# Recognizing the strand surface of a DUF6265 protein

The site on this DUF6265 domain-containing protein from Bacteroidota poses a problem of mixed chemistry. Its strands and loops display aromatic rings alongside acidic and basic side chains, so a partner must cover nonpolar surface while leaving charges and backbone groups with something to bond to. The binder here is an 81-residue minibinder. All structures and effects are computed, not measured, and rest on a structure prediction model's assessment of the interface.

Target sequence: MKSLFLKIIILNLFTLSFYSCAQSIEKVEFLTGTWKVEGRDTYENWQKDNNTLIGKSYKIKDNKEHISETLSITTTNNIVTYTATVLNQNDGKGIDFILNSEVTKKLSFENLNHDFPKKIQYTKLSNTEVFVEVFGEGDKGFSYKMFKQE

Starting binder: METISEREARKIVRKVLGSLEELEELIKYNPALGGFLAFAFLDAEEFSDDVNDDVTFRISPEELEEALKEFKKKLEELENQ

Predicted starting complex, target first:
Amino acid sequence: MKSLFLKIIILNLFTLSFYSCAQSIEKVEFLTGTWKVEGRDTYENWQKDNNTLIGKSYKIKDNKEHISETLSITTTNNIVTYTATVLNQNDGKGIDFILNSEVTKKLSFENLNHDFPKKIQYTKLSNTEVFVEVFGEGDKGFSYKMFKQE
Amino acid sequence: METISEREARKIVRKVLGSLEELEELIKYNPALGGFLAFAFLDAEEFSDDVNDDVTFRISPEELEEALKEFKKKLEELENQ
């Protein structure tokens, strides 16, 4: 009984992982483009390069980009990894967040061992509107909207 | 969970911390709380609560105020050594 139940669970997890892997880059492709944070001159840009999204967070001041963070989303061995590198932090080393495929209807990138943030979530509201949620311990954090630019 | 506006959060920060220098010290000594607040204040040119209110914080005002008071008390103890 237990052996058959375990085989059924493993088969279902493998099937879900296989489908998730086959469509992993497609799930994040909606992020491609330039997004403006509501009410601010703060932007997030993503560009697709094969199985990678390369991103940056920046502000416009005096007609110049001031990058605060570089970003990437990569797919390797059926794992989707979001990497954030904050300028002048962590000796220039990125922090990795793993996509939790058990979360549906939004992207949830998680690193529960990090002090803040532990989760970075993107919810597609429309082709031009994304809701971003950033969580720490006890689901304390902040949220904001971004609007797609041309 | 209880939420507060960006303006409310900044008012609480300004009530408990007196300056940008104390906010900068918070980041050094309490990275978790500092990281939480640093994103909200990335656009801050001044230590001000007169801002667009487009960011929502998921924390009670009481929790934020108590966390900041504990930090300030610890910072003052360190400075008196």

Each variant is made from the best design so far, called the incumbent, and is compared with it.

## The binder's second strand and its surroundings

The first variant has arginine in place of Phe57, in the binder's second strand, and ranks far lower than the starting design. The original ring rests against target Phe142, whereas with arginine the model finds no reliable placement for the binder. Trading an aromatic contact for a charge that is costly to bury is a likely cause.

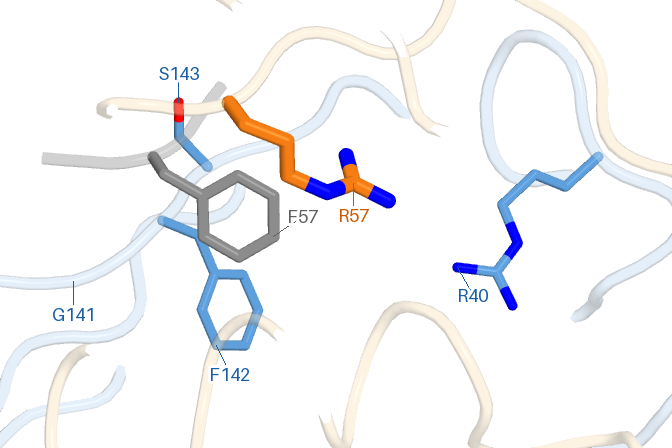
Arginine in place of binder Phe57, with the old side chain gray, the new one orange, and target Arg40, Gly141, Phe142 and Ser143 blue. The close-ups each come from a single predicted structure, whose polar contacts are dashed; some don't hold up in repeat predictions, and the text doesn't count them.

Glycine in place of Ala32 in the third helix, together with leucine in place of Val55 just before the strand, leaves the ranking about the same. Glycine only grazes target Asp115, which binder Pro31 now meets, and the side chain at 55 shifts from target Phe142 to Arg40 and Tyr144. Contacts seem merely redistributed, and neither edit is kept.

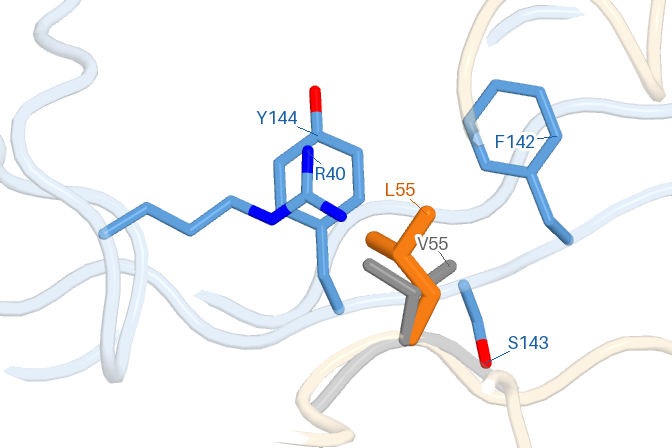
Leucine in place of binder Val55, with target Arg40, Phe142, Ser143 and Tyr144.

Proline in place of Asn52, in the loop leading to the strand, is predicted to be tolerated, with no real change. A hydrogen bond to the backbone of target Gly39 gives way to a faint touch, while binder Phe36 gains contact with target Lys140. The bond appears dispensable, and the starting design remains the incumbent.

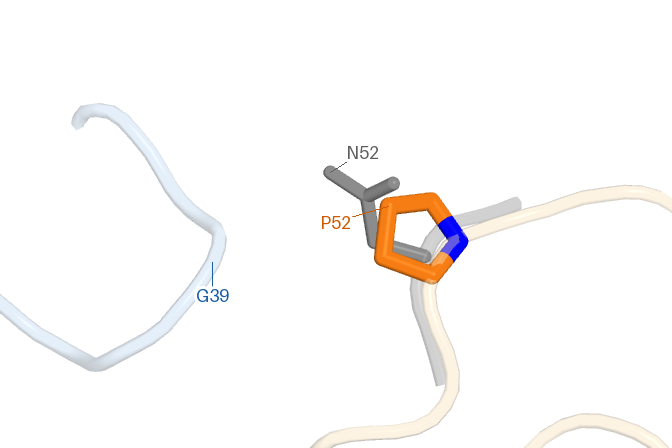
Proline in place of binder Asn52, beside target Gly39.

With tyrosine in place of Asp54, in the same loop, the predicted effect is strongly negative. The aspartate lies against target Glu38, an apparently awkward pairing of like charges, yet the variant cannot be positioned with confidence. The contacts do not explain this, though the loop may need a small or polar residue here.

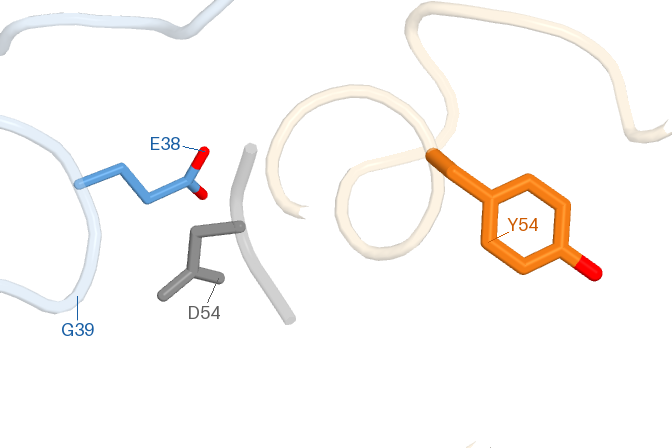
Tyrosine in place of binder Asp54, laid onto the incumbent's pose near target Glu38 and Gly39.

## The third helix and the strand pairing

Leucine in place of Phe36, in the third helix, ranks higher and is carried forward. Like the ring, leucine touches target Phe116 and Gly141, and it also reaches Lys140. Elsewhere, binder Met1 loses contact with target Asp139, and binder Ala32 with target Asp115. The smaller, branched side chain may fit this patch better while keeping it covered with nonpolar surface.

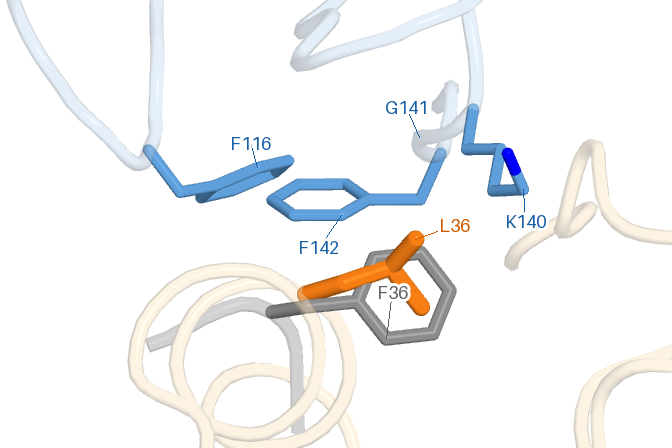
Leucine in place of binder Phe36, with target Phe116, Lys140, Gly141 and Phe142.

Glutamine in place of Thr56, in the second strand, is predicted to diminish binding relative to the new incumbent. Both residues form a backbone hydrogen bond with the backbone of target Ser143, so the contacts offer no explanation. Threonine branches at its beta carbon and favors an extended chain, which may help hold the strand in shape for pairing.

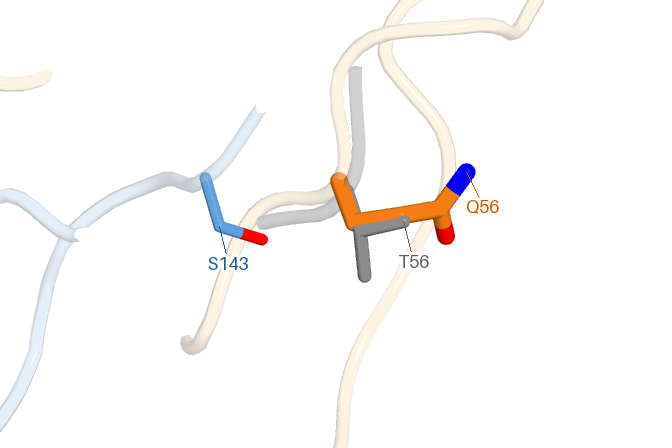
Glutamine in place of binder Thr56, opposite target Ser143.

A variant with glutamine in place of Phe39 in the third helix and serine in place of Arg58 in the strand ranks far lower. Position 39 keeps target Phe142 and picks up Phe116 but gives up Arg40 and Tyr144. Serine preserves the backbone pairing with target Gly141 but no longer reaches Phe135. Both edits plausibly uncover aromatic surface, although this variant alone cannot divide the cost between them.

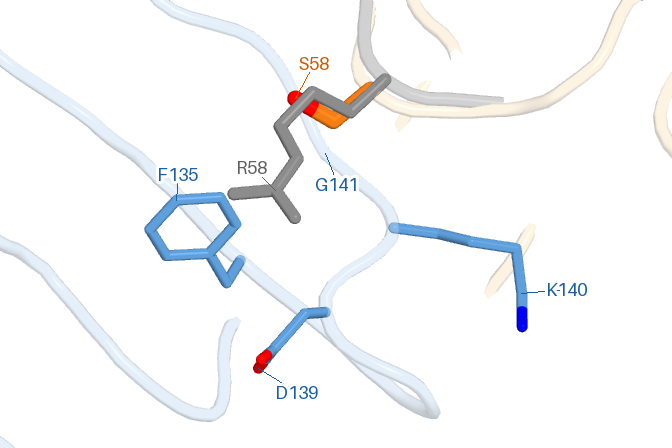
Serine in place of binder Arg58, with target Phe135, Asp139, Lys140 and Gly141.

Lysine in place of Val55 has an essentially neutral predicted effect and is not adopted. It keeps the contact with target Phe142 and adds Tyr144, but brings its positive charge near target Arg40. Binder Phe39 meanwhile moves from target Arg40 and Tyr144 toward Phe116. The extra contact from lysine's long hydrocarbon stem may roughly offset the repulsion and rearrangement.

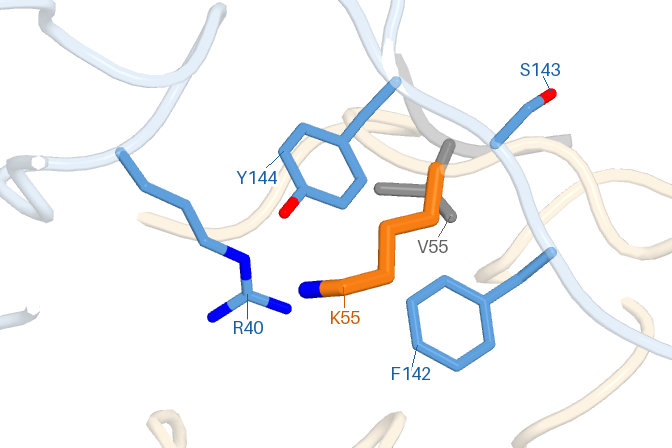
Lysine in place of binder Val55, with target Arg40, Phe142, Ser143 and Tyr144.

## Around target Lys140 and Ser143

Histidine in place of Met1, at the binder's amino terminus, is predicted to be damaging. Methionine lies against target Lys140, whereas histidine only brushes Gly138 and Asp139. A flexible, nonpolar chain may follow the lysine's stem better than a compact polar ring can.

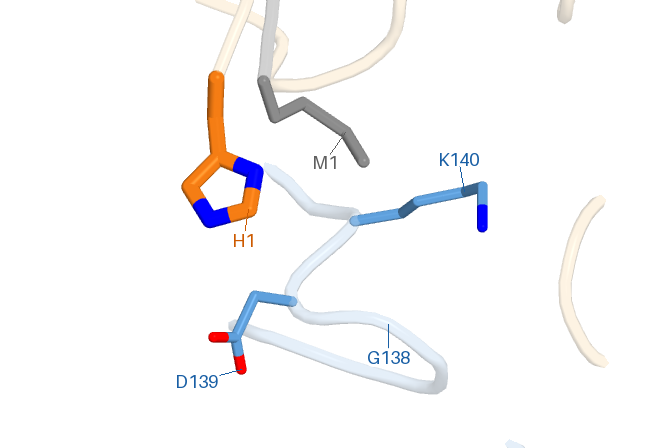
Histidine in place of binder Met1, near target Gly138, Asp139 and Lys140.

Back in the strand, histidine in place of Thr56 ranks lower. The backbone bond to target Ser143 survives, as it does with glutamine. Two quite different replacements thus keep the contact and still lose ground, which supports the inference that threonine contributes through its preference for strand geometry.

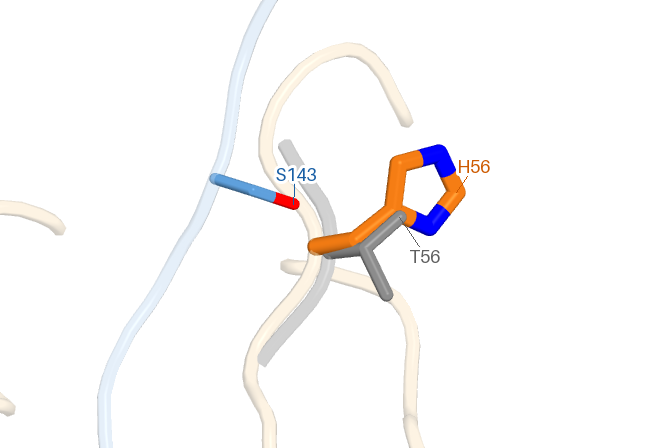
Histidine in place of binder Thr56, opposite target Ser143.

Isoleucine in place of Pro31 in the third helix, combined with proline in place of Glu63 in the fourth, is predicted to diminish binding sharply. In the incumbent, Pro31 meets target Asp115 and Glu63 forms a salt bridge with target Lys140. The variant yields no trustworthy arrangement of the complex. Proline at 63 removes the charge and could disturb its helix, but neither edit is tested alone.

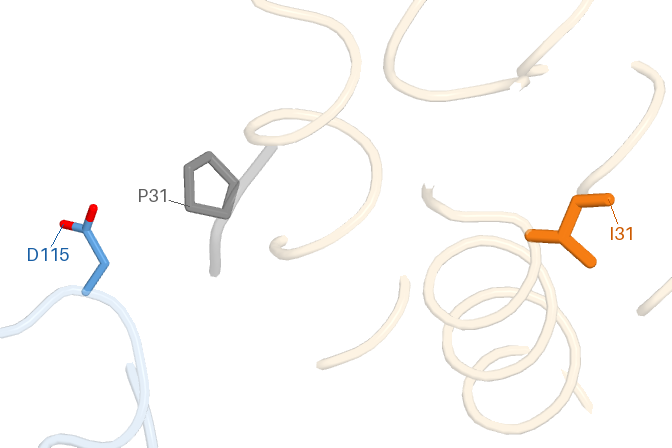
Isoleucine in place of binder Pro31, laid onto the incumbent's pose near target Asp115.

For glutamine in place of Ile59, in the loop after the strand, the predicted effect is negative. Either side chain touches target Lys140, so no lost partner accounts for the result. Isoleucine may offer better nonpolar contact to the lysine's stem, or better support to the binder's own fold.

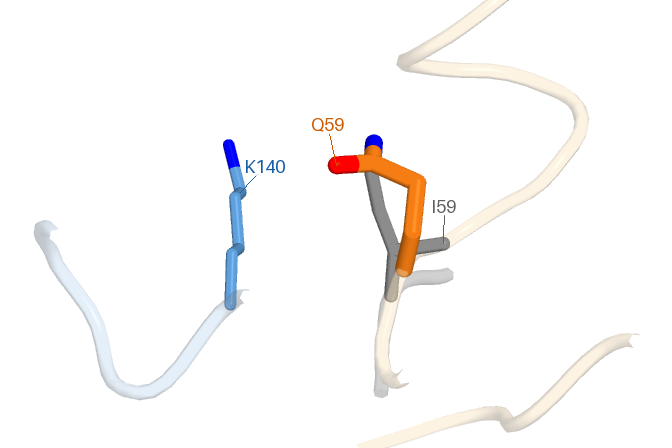
Glutamine in place of binder Ile59, beside target Lys140.

## The aromatic residues of the target's strands

Glutamine in place of Phe39, this time alone, ranks lower. Phenylalanine contacts target Arg40, Phe142 and Tyr144, and its backbone forms a hydrogen bond with Arg40. Glutamine retains only Phe142, suggesting that a polar amide is a poor substitute for a broad ring here. The drop is smaller than that of the earlier double edit, which implies that serine at 58 adds a cost in that pair.

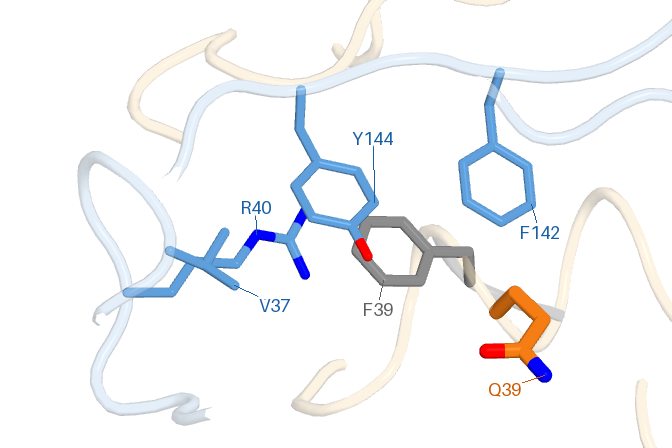
Glutamine in place of binder Phe39, with target Val37, Arg40, Phe142 and Tyr144.

Tyrosine in place of Arg58 is predicted to boost binding, and it joins Leu36 in the incumbent. The backbone bond to target Gly141 and the contact with Phe135 persist. Tyrosine adds hydrogen bonds to target Glu133 and Ser143 and settles against Lys140, Gly141 and Ser143. A ring tipped with a hydroxyl seems well matched to this partly aromatic, partly polar surface. Elsewhere, binder Asp43 gains a hydrogen bond to target Thr42, and binder Met1 leaves target Lys140.

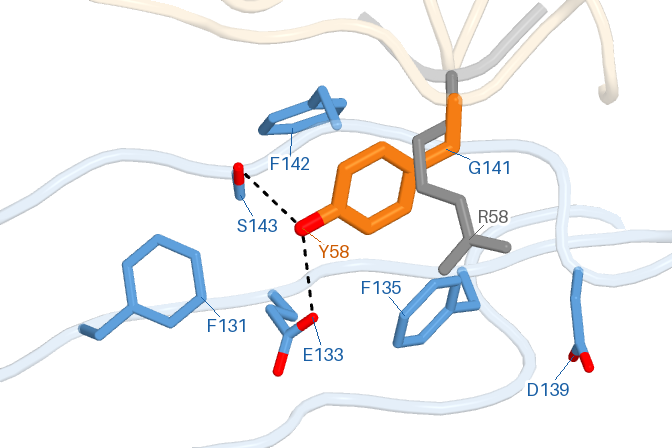
Tyrosine in place of binder Arg58, among target residues including Glu133, Phe135, Gly141 and Ser143.

## The binder's connecting loops

Aspartate in place of Asn30 together with isoleucine in place of Val55, both in loops, is predicted to be advantageous, and both edits are carried forward. Position 30 has no persistent target contact before or after. Isoleucine keeps target Phe142 and extends to Arg40, while the links from binder Leu36 to target Lys140 and from binder Asp43 to target Thr42 lapse. The added reach at 55 is a possible explanation, but an indirect effect of Asp30 cannot be excluded.

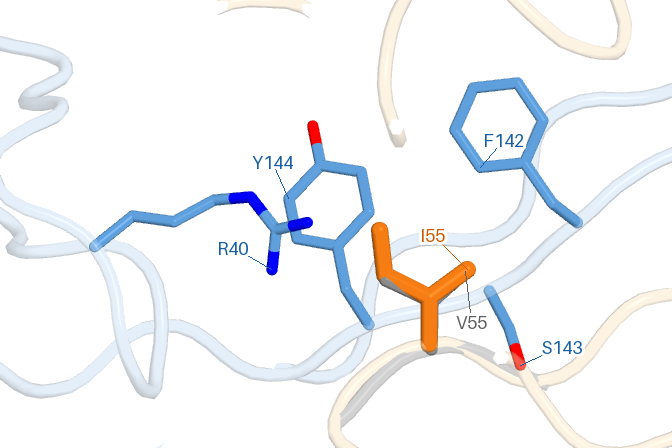
Isoleucine in place of binder Val55, with target Arg40, Phe142, Ser143 and Tyr144.

Proline in place of Asn52, now tried on this incumbent, ranks about level with it and is not kept. Here the asparagine has no lasting contact with the target, while proline rests against target Gly39. The similar result in two backgrounds suggests that little depends on this contact.

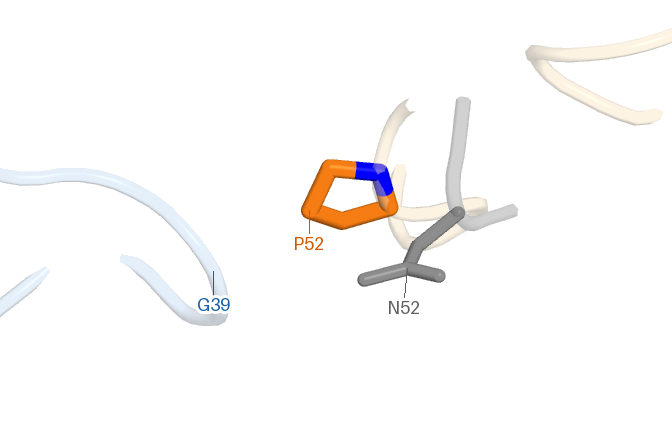
Proline in place of binder Asn52, next to target Gly39.

With alanine in place of Leu42, in the loop after the third helix, the predicted effect is negligible and the incumbent stands. Leucine leans on target Lys59, which the shorter alanine hardly reaches. That nonpolar contact apparently contributes little.

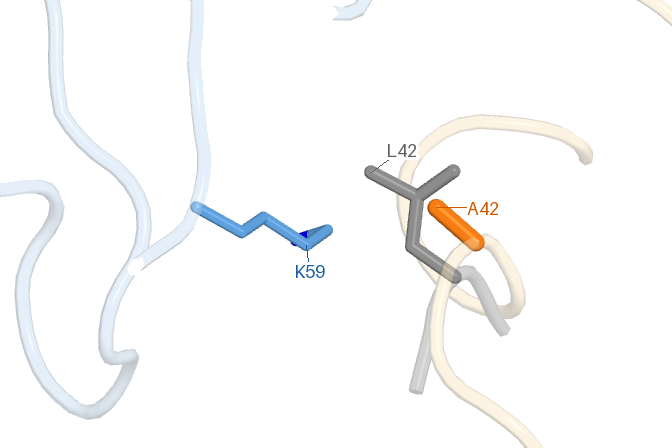
Alanine in place of binder Leu42, beside target Lys59.

## The interface as a whole

The best design overall carries Asp30, Leu36, Ile55 and Tyr58. It ranks far higher than the start, and its interface is predicted with confidence.

Final binder: METISEREARKIVRKVLGSLEELEELIKYDPALGGLLAFAFLDAEEFSDDVNDDITFYISPEELEEALKEFKKKLEELENQ

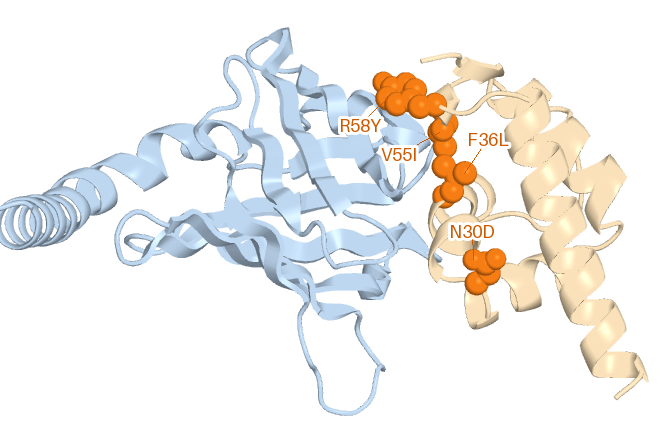
The final complex, with the target pale blue, the binder pale orange, and side chains that differ from the start as orange spheres.

The predictions favor a binder strand that pairs through its backbone with target Gly141 and Ser143, surrounded by side chains that cover the target's rings. Along that strand they prefer threonine at 56, phenylalanine at 57 against target Phe142, and tyrosine at 58, which combines contact with target Phe135 and hydrogen bonds to Glu133 and Ser143. Isoleucine suits the flanking positions 55 and 59, although the gain at 55 is seen only together with Asp30.

On the third helix, the predictions favor leucine at 36 against target Phe116, and phenylalanine at 39 across target Val37, Phe142 and Tyr144. At the amino terminus, methionine is preferred to histidine. Around this core, binder Glu6, Asp43 and Glu63 form modelled salt bridges with target Arg40, Lys59 and Lys140 respectively, though none is tested in isolation. Binder positions 42 and 52 accept the replacements tried.

The predictions argue against arginine at 57, tyrosine at 54, glutamine at 39 or 59, glutamine or histidine at 56, and the combination of isoleucine at 31 with proline at 63. A short side chain such as serine at 58 is probably also best avoided.